# Editing a minibinder against a Caenorhabditis RGS domain-containing protein

The starting design is a helical minibinder of 92 residues that lays its second and third helices against a mostly helical patch of an RGS domain-containing protein from Caenorhabditis. Every structure and binding outcome here is computed, not measured.

Target: MVSFLCFCRSSAAVTPFEPLTAEAVREWAVNFDNLLNSKRGQKEFLSYLKKEHSECNFLFWQSVEKLKAESNQGTVKEMVHTIYHDFLAAEAVMQININATNQGIAREALGNPTPHAFDPVQQEIYGLMKRDSYGRYIRSDSYKELLASFEPEGTNSVTN

Starting design: MASREERVERARRLFRNLRRKAEKEKPSKDKIKSFIIDSRWALYENLEPEDRKEANRRIDKFKKEFEKELSPEEAKEALLKLLEIIEKEISQ

Folding the sequences together gives this model.
Amino acid sequence: MVSFLCFCRSSAAVTPFEPLTAEAVREWAVNFDNLLNSKRGQKEFLSYLKKEHSECNFLFWQSVEKLKAESNQGTVKEMVHTIYHDFLAAEAVMQININATNQGIAREALGNPTPHAFDPVQQEIYGLMKRDSYGRYIRSDSYKELLASFEPEGTNSVTN
Amino acid sequence: MASREERVERARRLFRNLRRKAEKEKPSKDKIKSFIIDSRWALYENLEPEDRKEANRRIDKFKKEFEKELSPEEAKEALLKLLEIIEKEISQ
């Protein structure tokens, strides 16, 4: 777990939009954590995953990041229940697939809601994304077109 | 830090934006699922517990209904009404 710079997420709505650079976009391809530590990187990755209809794992991951940043115990309890029933329950609207051990951990979280209740589940989902959808994104036209749009002379007539 | 009023107004803008996005989508139950998640985030990130309790209850009720009891067209219409109601309620 390397992306817990809580101040970055908690200040997202107030922080001025920083210009994205080609160097920053290239760093996303160096490793998955660079992408996840970038607010713009998460936005671009999510947009790609929605085109694939494969965003459930990442939405779960982001929800657990928000849970881990929460200090109010009443809110923690609410978020644990919401995350479980939206992503992990048999009837979940955005059901993710996890191993049997982590199924057990997820069920126990309802009885002991803490900001870290889903950490092992999140780590499994991180690994799945790192081995699968992350590689597809970095090789995608979506990534290549974004990187190309930052060329100093390359203001292209691309719609966006 | 943003005041409670500023955070409430930010949540209202997020719900207006969600409604605008949902209006553009074809009727599809799969697309509605993402809006449920985005609505949760708008509430938890911006509102105190007392300000979001009723909205969460409405989202839970909609979640239970939309897959089994509504056509895709009815589900989209119900989603649009839900987002509008929540926006209006959180300004109160």

Helix 2 supplies most of the interface. Binder Ile37 meets the target's hydrophobic Leu59, Phe87 and Met94, with binder Trp41 and Tyr44 following along the same face. Binder Arg40 and, from helix 3, Lys63 both form salt bridges to target Asp86.

## Ile36→Val + Trp41→Gln

Both edits fall in helix 2. Binder Ile36 only grazes target Val93, while Trp41 lies against target Leu59, Gln62 and Lys66 and hydrogen-bonds to Ser63.

The predicted verdict on this design is strongly detrimental, and the starting design remains the incumbent, the best so far. No reliable placement on the target emerges. Losing the broad indole ring is the likelier cause, though the two edits are not tested apart.

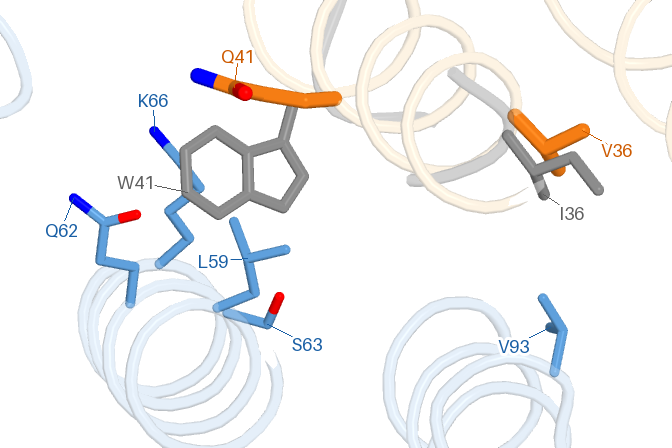
Ile36→Val + Trp41→Gln overlaid on the earlier pose, with old side chains gray, new ones orange, and target Leu59, Gln62, Ser63, Lys66 and Val93 blue. Each close-up shows one of several predicted models, with close polar atoms joined by dashes; only those that persist from model to model count as bonds in the text.

## Arg40→Glu

Binder Arg40, in helix 2, touches target Thr82 and pairs with Asp86. This edit reverses its charge.

The mutant is classed as sharply reducing predicted affinity and is dropped. Its position on the target becomes uncertain, plausibly because a salt bridge gives way to two carboxylates that repel each other.

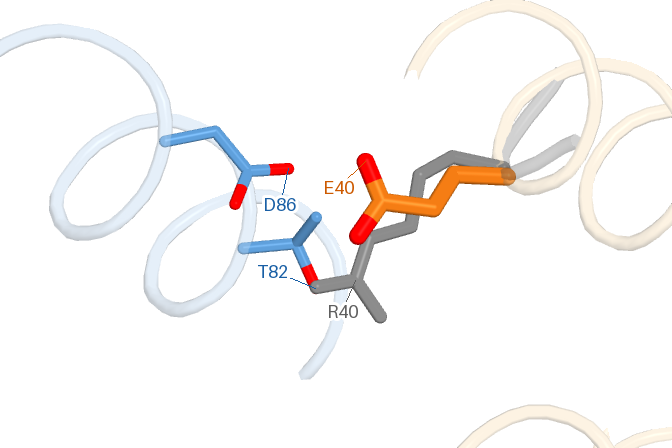
Arg40→Glu overlaid on the earlier pose, beside target Thr82 and Asp86.

## Glu67→Arg

Binder Glu67 sits in helix 3 and makes no consistent contact with the target.

Versus the incumbent, Glu67→Arg is predicted to bind better, and it is carried forward. The arginine rests against Glu91 in a target loop. A long, positive side chain probably suits this acidic neighbor better than another acid does.

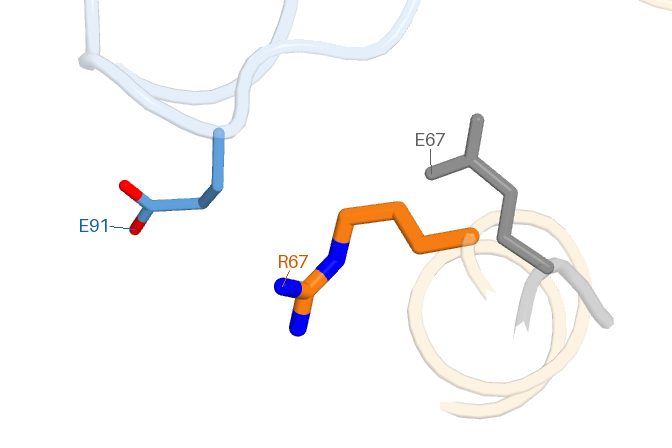
Glu67→Arg with target Glu91.

## Lys33→Arg + Glu45→Gln

In helix 2, binder Lys33 leans on target Val93 and Met94, and binder Glu45 lies along target Lys66, forming a salt bridge with it.

This form of the binder is expected to grip the target far less tightly, so neither edit is kept. It has no dependable pose. Glutamine gives up the charge that pairs with target Lys66, and arginine's bulkier tip may fit the hydrophobic loop residues poorly; either or both could be responsible.

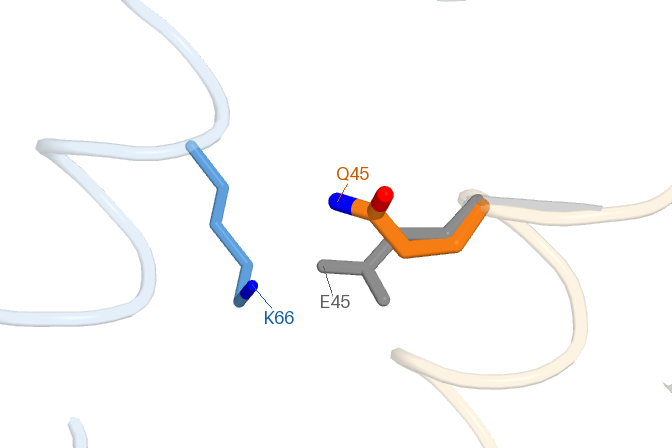
Glu45→Gln overlaid on the earlier pose, beside target Lys66.

## Arg40→Gln

Here binder Arg40, the partner of target Thr82 and Asp86, becomes a neutral polar residue.

The prediction is that Arg40→Gln may render the binder far less potent at binding, and the incumbent stands. The binder again finds no convincing placement. Since neutralizing and reversing the charge both fare badly, repulsion alone is not the explanation: the position seems to need arginine's positive charge, its reach, or both.

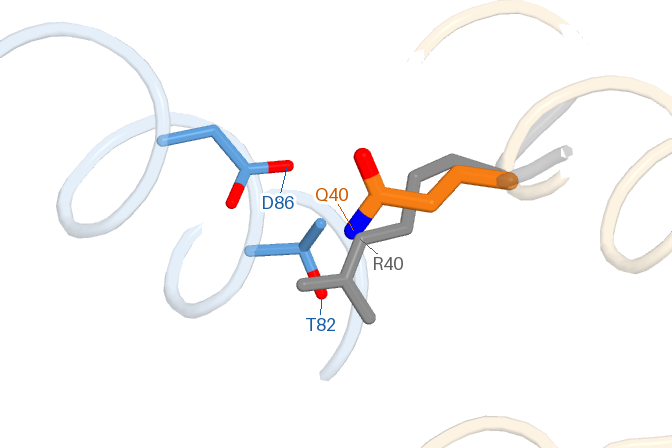
Arg40→Gln overlaid on the earlier pose, beside target Thr82 and Asp86.

## Ile36→Met

In the incumbent, binder Ile36 sits against target Val93. Methionine is also hydrophobic, but longer and unbranched.

The computed verdict is strongly detrimental, and isoleucine stays. No trustworthy complex is available to inspect, but the site may need isoleucine's particular shape. This sensitivity also cautions against assuming that the earlier Ile36→Val is harmless.

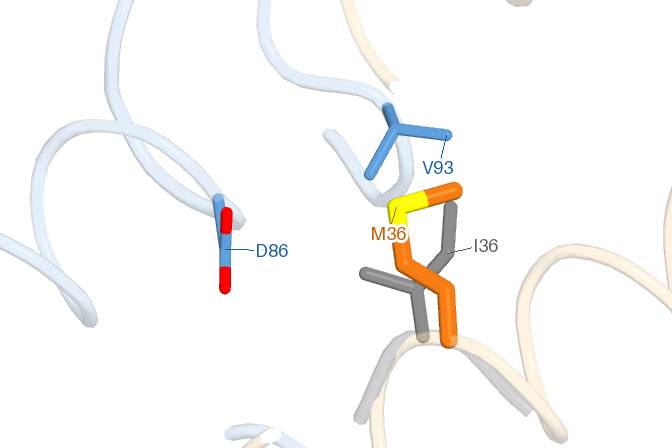
Ile36→Met overlaid on the earlier pose, near target Asp86 and Val93.

## Arg67→Asn

Binder Arg67, which reaches from helix 3 to target Glu91, becomes a short, neutral amide.

This mutant is classed as greatly reducing modelled affinity, so arginine is retained. The binder's placement is unresolved. Asparagine presumably lacks the length and charge to engage target Glu91. That does not explain the size of the drop, however, since the starting design docks without this contact.

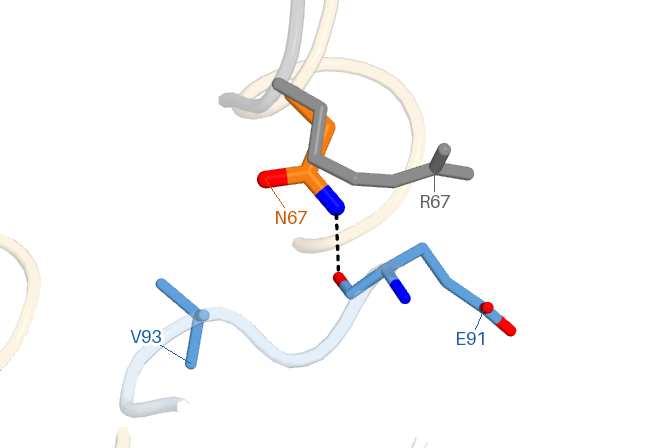
Arg67→Asn with target Glu91 and Val93.

## Arg52→Ile

Binder Arg52, early in helix 3, hydrogen-bonds to target Thr75 and forms a salt bridge with Glu78. An isoleucine side chain can do neither.

Against the incumbent, Arg52→Ile binds better in the prediction and is adopted. Isoleucine nestles against the same two residues, and the pose shifts. Binder Pro49 now meets target Gly74, binder Lys53 meets target Glu78, and binder Tyr44 trades its packing against target Thr82 for Thr75. The compact side chain may let this end of the helix settle more closely, outweighing the lost polar bonds.

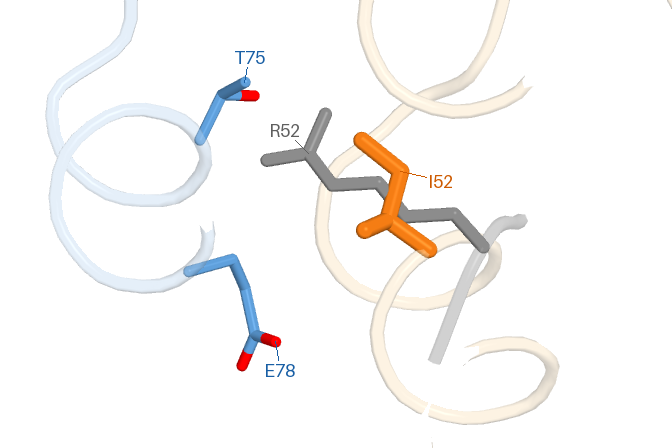
Arg52→Ile with target Thr75 and Glu78, the old binder overlaid on the new pose.

## Glu6→Thr + Lys33→Met

Binder Glu6, in helix 1, has no regular partner on the target. Binder Lys33 touches target Val93 and Met94.

The doubly edited binder is predicted to hold the target much less tightly and is set aside. It lacks a well-defined pose. Position 33 is the stronger suspect, as it lies at the interface and is also edited in another poorly rated design. Methionine keeps a long hydrocarbon-like arm but loses the charge, which may matter, although no design changes Lys33 alone.

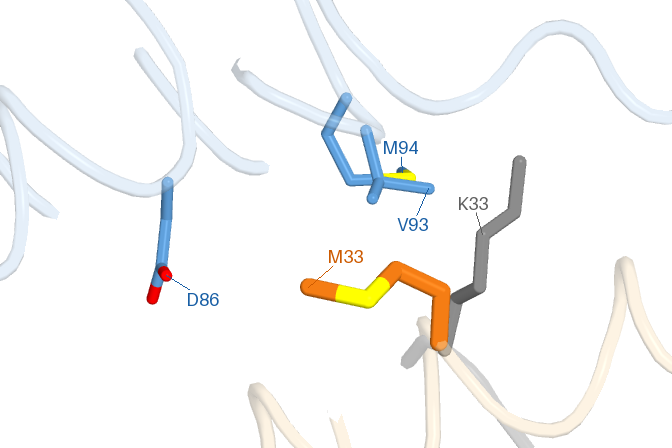
Lys33→Met with target Asp86, Val93 and Met94.

## Ser34→His + Ile37→Phe

Both edits put rings on helix 2. Binder Ser34 just brushes target Lys50 and Leu59, while Ile37 contacts target Leu59, Asp86, Phe87 and Met94.

As modelled, the pair may make the binder more potent at binding, and this design becomes the incumbent. His34 lies against target Lys50 and hydrogen-bonds to Glu55. Phe37 keeps the three hydrophobic partners and no longer touches target Asp86.

The pose shifts too: binder Trp41 loses target Leu59 and Ser63, binder Glu45 gains packing against target Lys66, and binder Asp30 comes close to the like-charged target Glu55. Fuller coverage of the hydrophobic patch and the new hydrogen bond probably outweigh the costs, but neither edit can be credited alone.

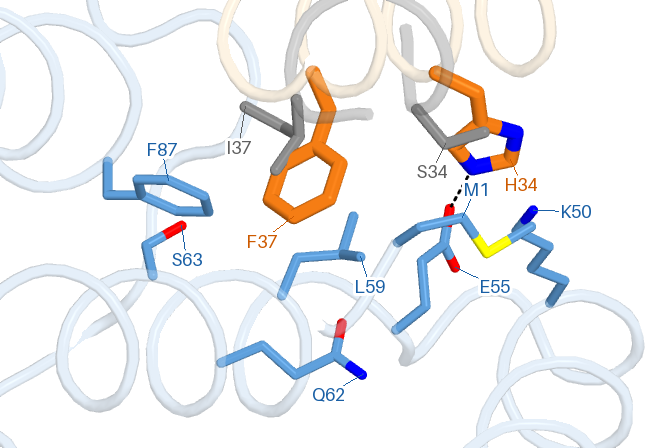
Ser34→His + Ile37→Phe among target Lys50, Glu55, Leu59 and Phe87.

## Tyr44→Ile + Glu45→Ala

Late in helix 2, binder Tyr44 rests on target Met79 and hydrogen-bonds to Thr82. Its neighbor Glu45 holds the salt bridge to target Lys66.

The verdict from the prediction is heavily detrimental, and both edits are discarded. The binder still docks, in a shifted pose. Ile44 touches target Met79 and Thr82 without the hydrogen bond, and Ala45 makes no lasting contact. Binder His34 and Trp41 pick up some packing, but contacts with target Gln62, Asn72 and Glu78 are lost. Removing two polar anchors together probably accounts for the decline.

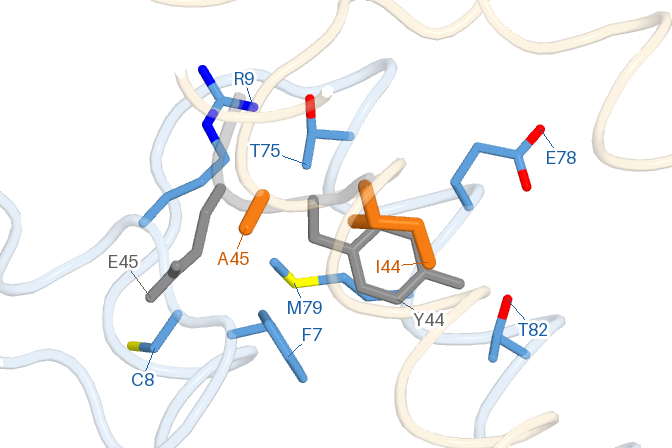
Tyr44→Ile + Glu45→Ala near target Thr75, Glu78, Met79 and Thr82.

## Ala2→Arg + Pro49→Ser

Binder Ala2 lies in a loop and does not engage the target. Binder Pro49, in helix 3, touches target Asn72 and Gly74.

The mutant is classed as roughly neutral for predicted affinity, leaving the incumbent in place. Arg2 finds no partner, while Ser49 contacts target Gly74 and Thr75. This edge of the interface appears to accept either small side chain.

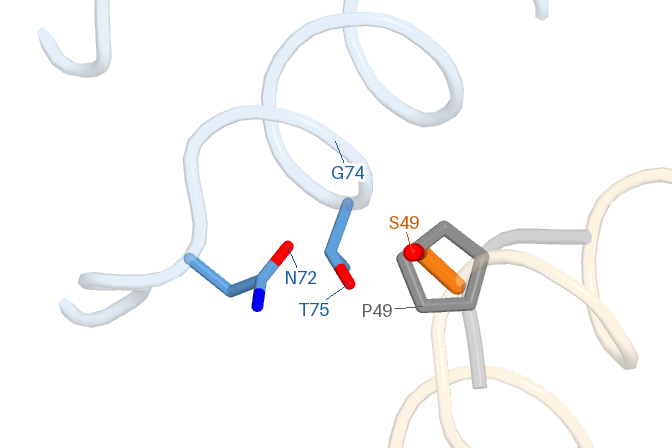
Pro49→Ser with target Asn72, Gly74 and Thr75.

## Phe66→His

Binder Phe66, in helix 3, presses against target Val93. Histidine offers a smaller, more polar ring.

Compared with the incumbent, Phe66→His is expected to bind worse and is not kept. His66 has no stable target contact, and binder Glu45 loses its packing against target Lys66. The target's valine likely favors the larger, nonpolar ring.

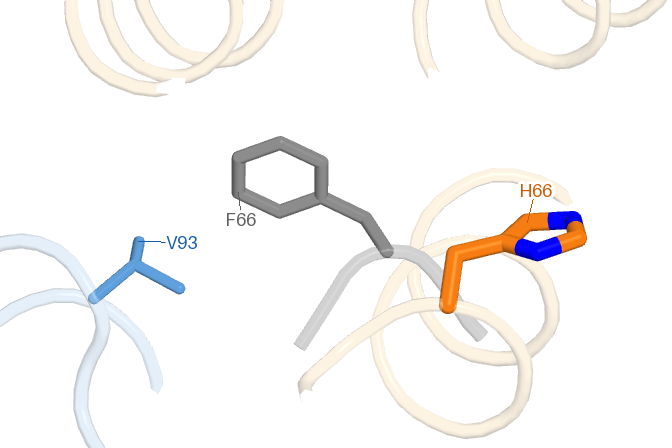
Phe66→His with target Val93.

## Phe37→Glu + Lys63→Met

Binder Phe37 covers target Leu59, Phe87 and Met94. Binder Lys63 hydrogen-bonds to the backbone of target His85 and pairs with Asp86.

This form grips the target far less tightly in the computation, and the incumbent is unchanged. No credible pose results. One edit puts a charge on a hydrophobic patch and the other takes a charge out of a salt bridge, so both are plausible causes.

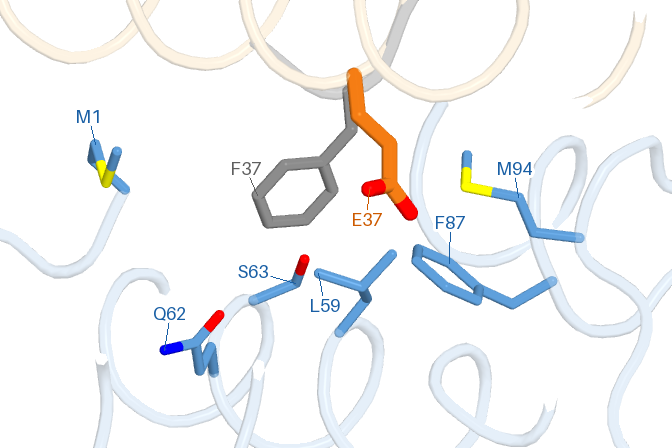
Phe37→Glu overlaid on the earlier pose, beside target Leu59, Phe87 and Met94.

## Ser71→Thr

Binder Ser71 sits in a loop after helix 3, with no persistent target contact.

Ser71→Thr may leave the binder about equally potent in predicted binding, and it is not carried forward. Threonine does not engage the target either, which is probably why its extra methyl group matters little.

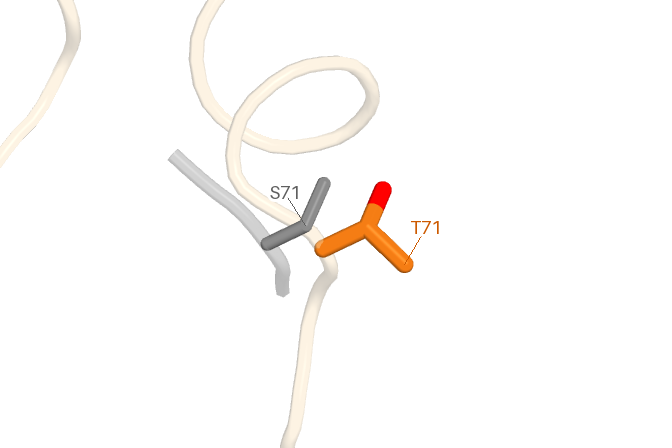
Ser71→Thr, with no target residue near enough to draw.

## Ser34→His + Ile37→Phe + Arg52→Ile + Glu67→Arg

The best design overall carries these four edits. It is predicted to bind far better than the starting design, with a confidently modelled interface.

Final design: MASREERVERARRLFRNLRRKAEKEKPSKDKIKHFIFDSRWALYENLEPEDIKEANRRIDKFKKEFRKELSPEEAKEALLKLLEIIEKEISQ

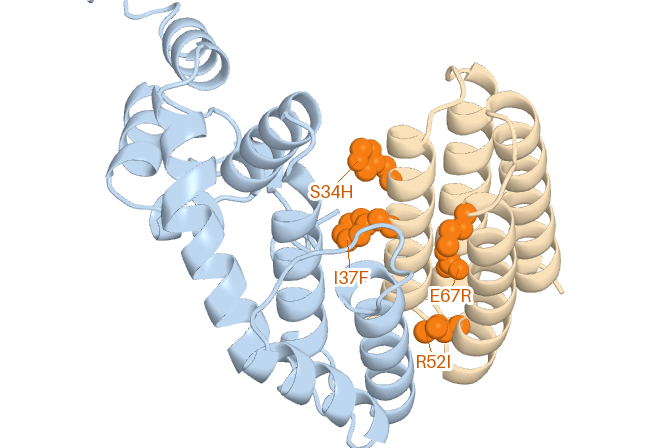
The whole final complex, with the target pale blue, the binder pale orange, and side chains that differ from the start as orange spheres.

## What this target wants from a binder

The predictions favor hydrophobic cover for target Leu59, Phe87, Val93 and Met94, supplied by binder Phe37, Ile36 and Phe66. Farther along helix 2, the aromatic Trp41 and Tyr44 extend the interface over target Gln62, Lys66 and Met79, though each is edited only alongside another residue.

Around this core, they favor complementary polar groups: binder Arg40 and Lys63 at target Asp86, binder Arg67 at target Glu91, binder Lys33 and His34 at target Glu55, and binder Glu45 at target Lys66. Single edits support the two arginines most directly. Binder position 52 is the exception, where isoleucine is preferred to a salt-bridging arginine.

The predictions argue against shorter neutral or acidic residues at binder positions 40 and 67, methionine at 36 and histidine at 66. Paired edits also caution against replacing Lys33, putting a charge at 37, shrinking the rings at 41 and 44, or neutralizing 45 and 63. The edits tried at positions 2, 49 and 71 make little predicted difference.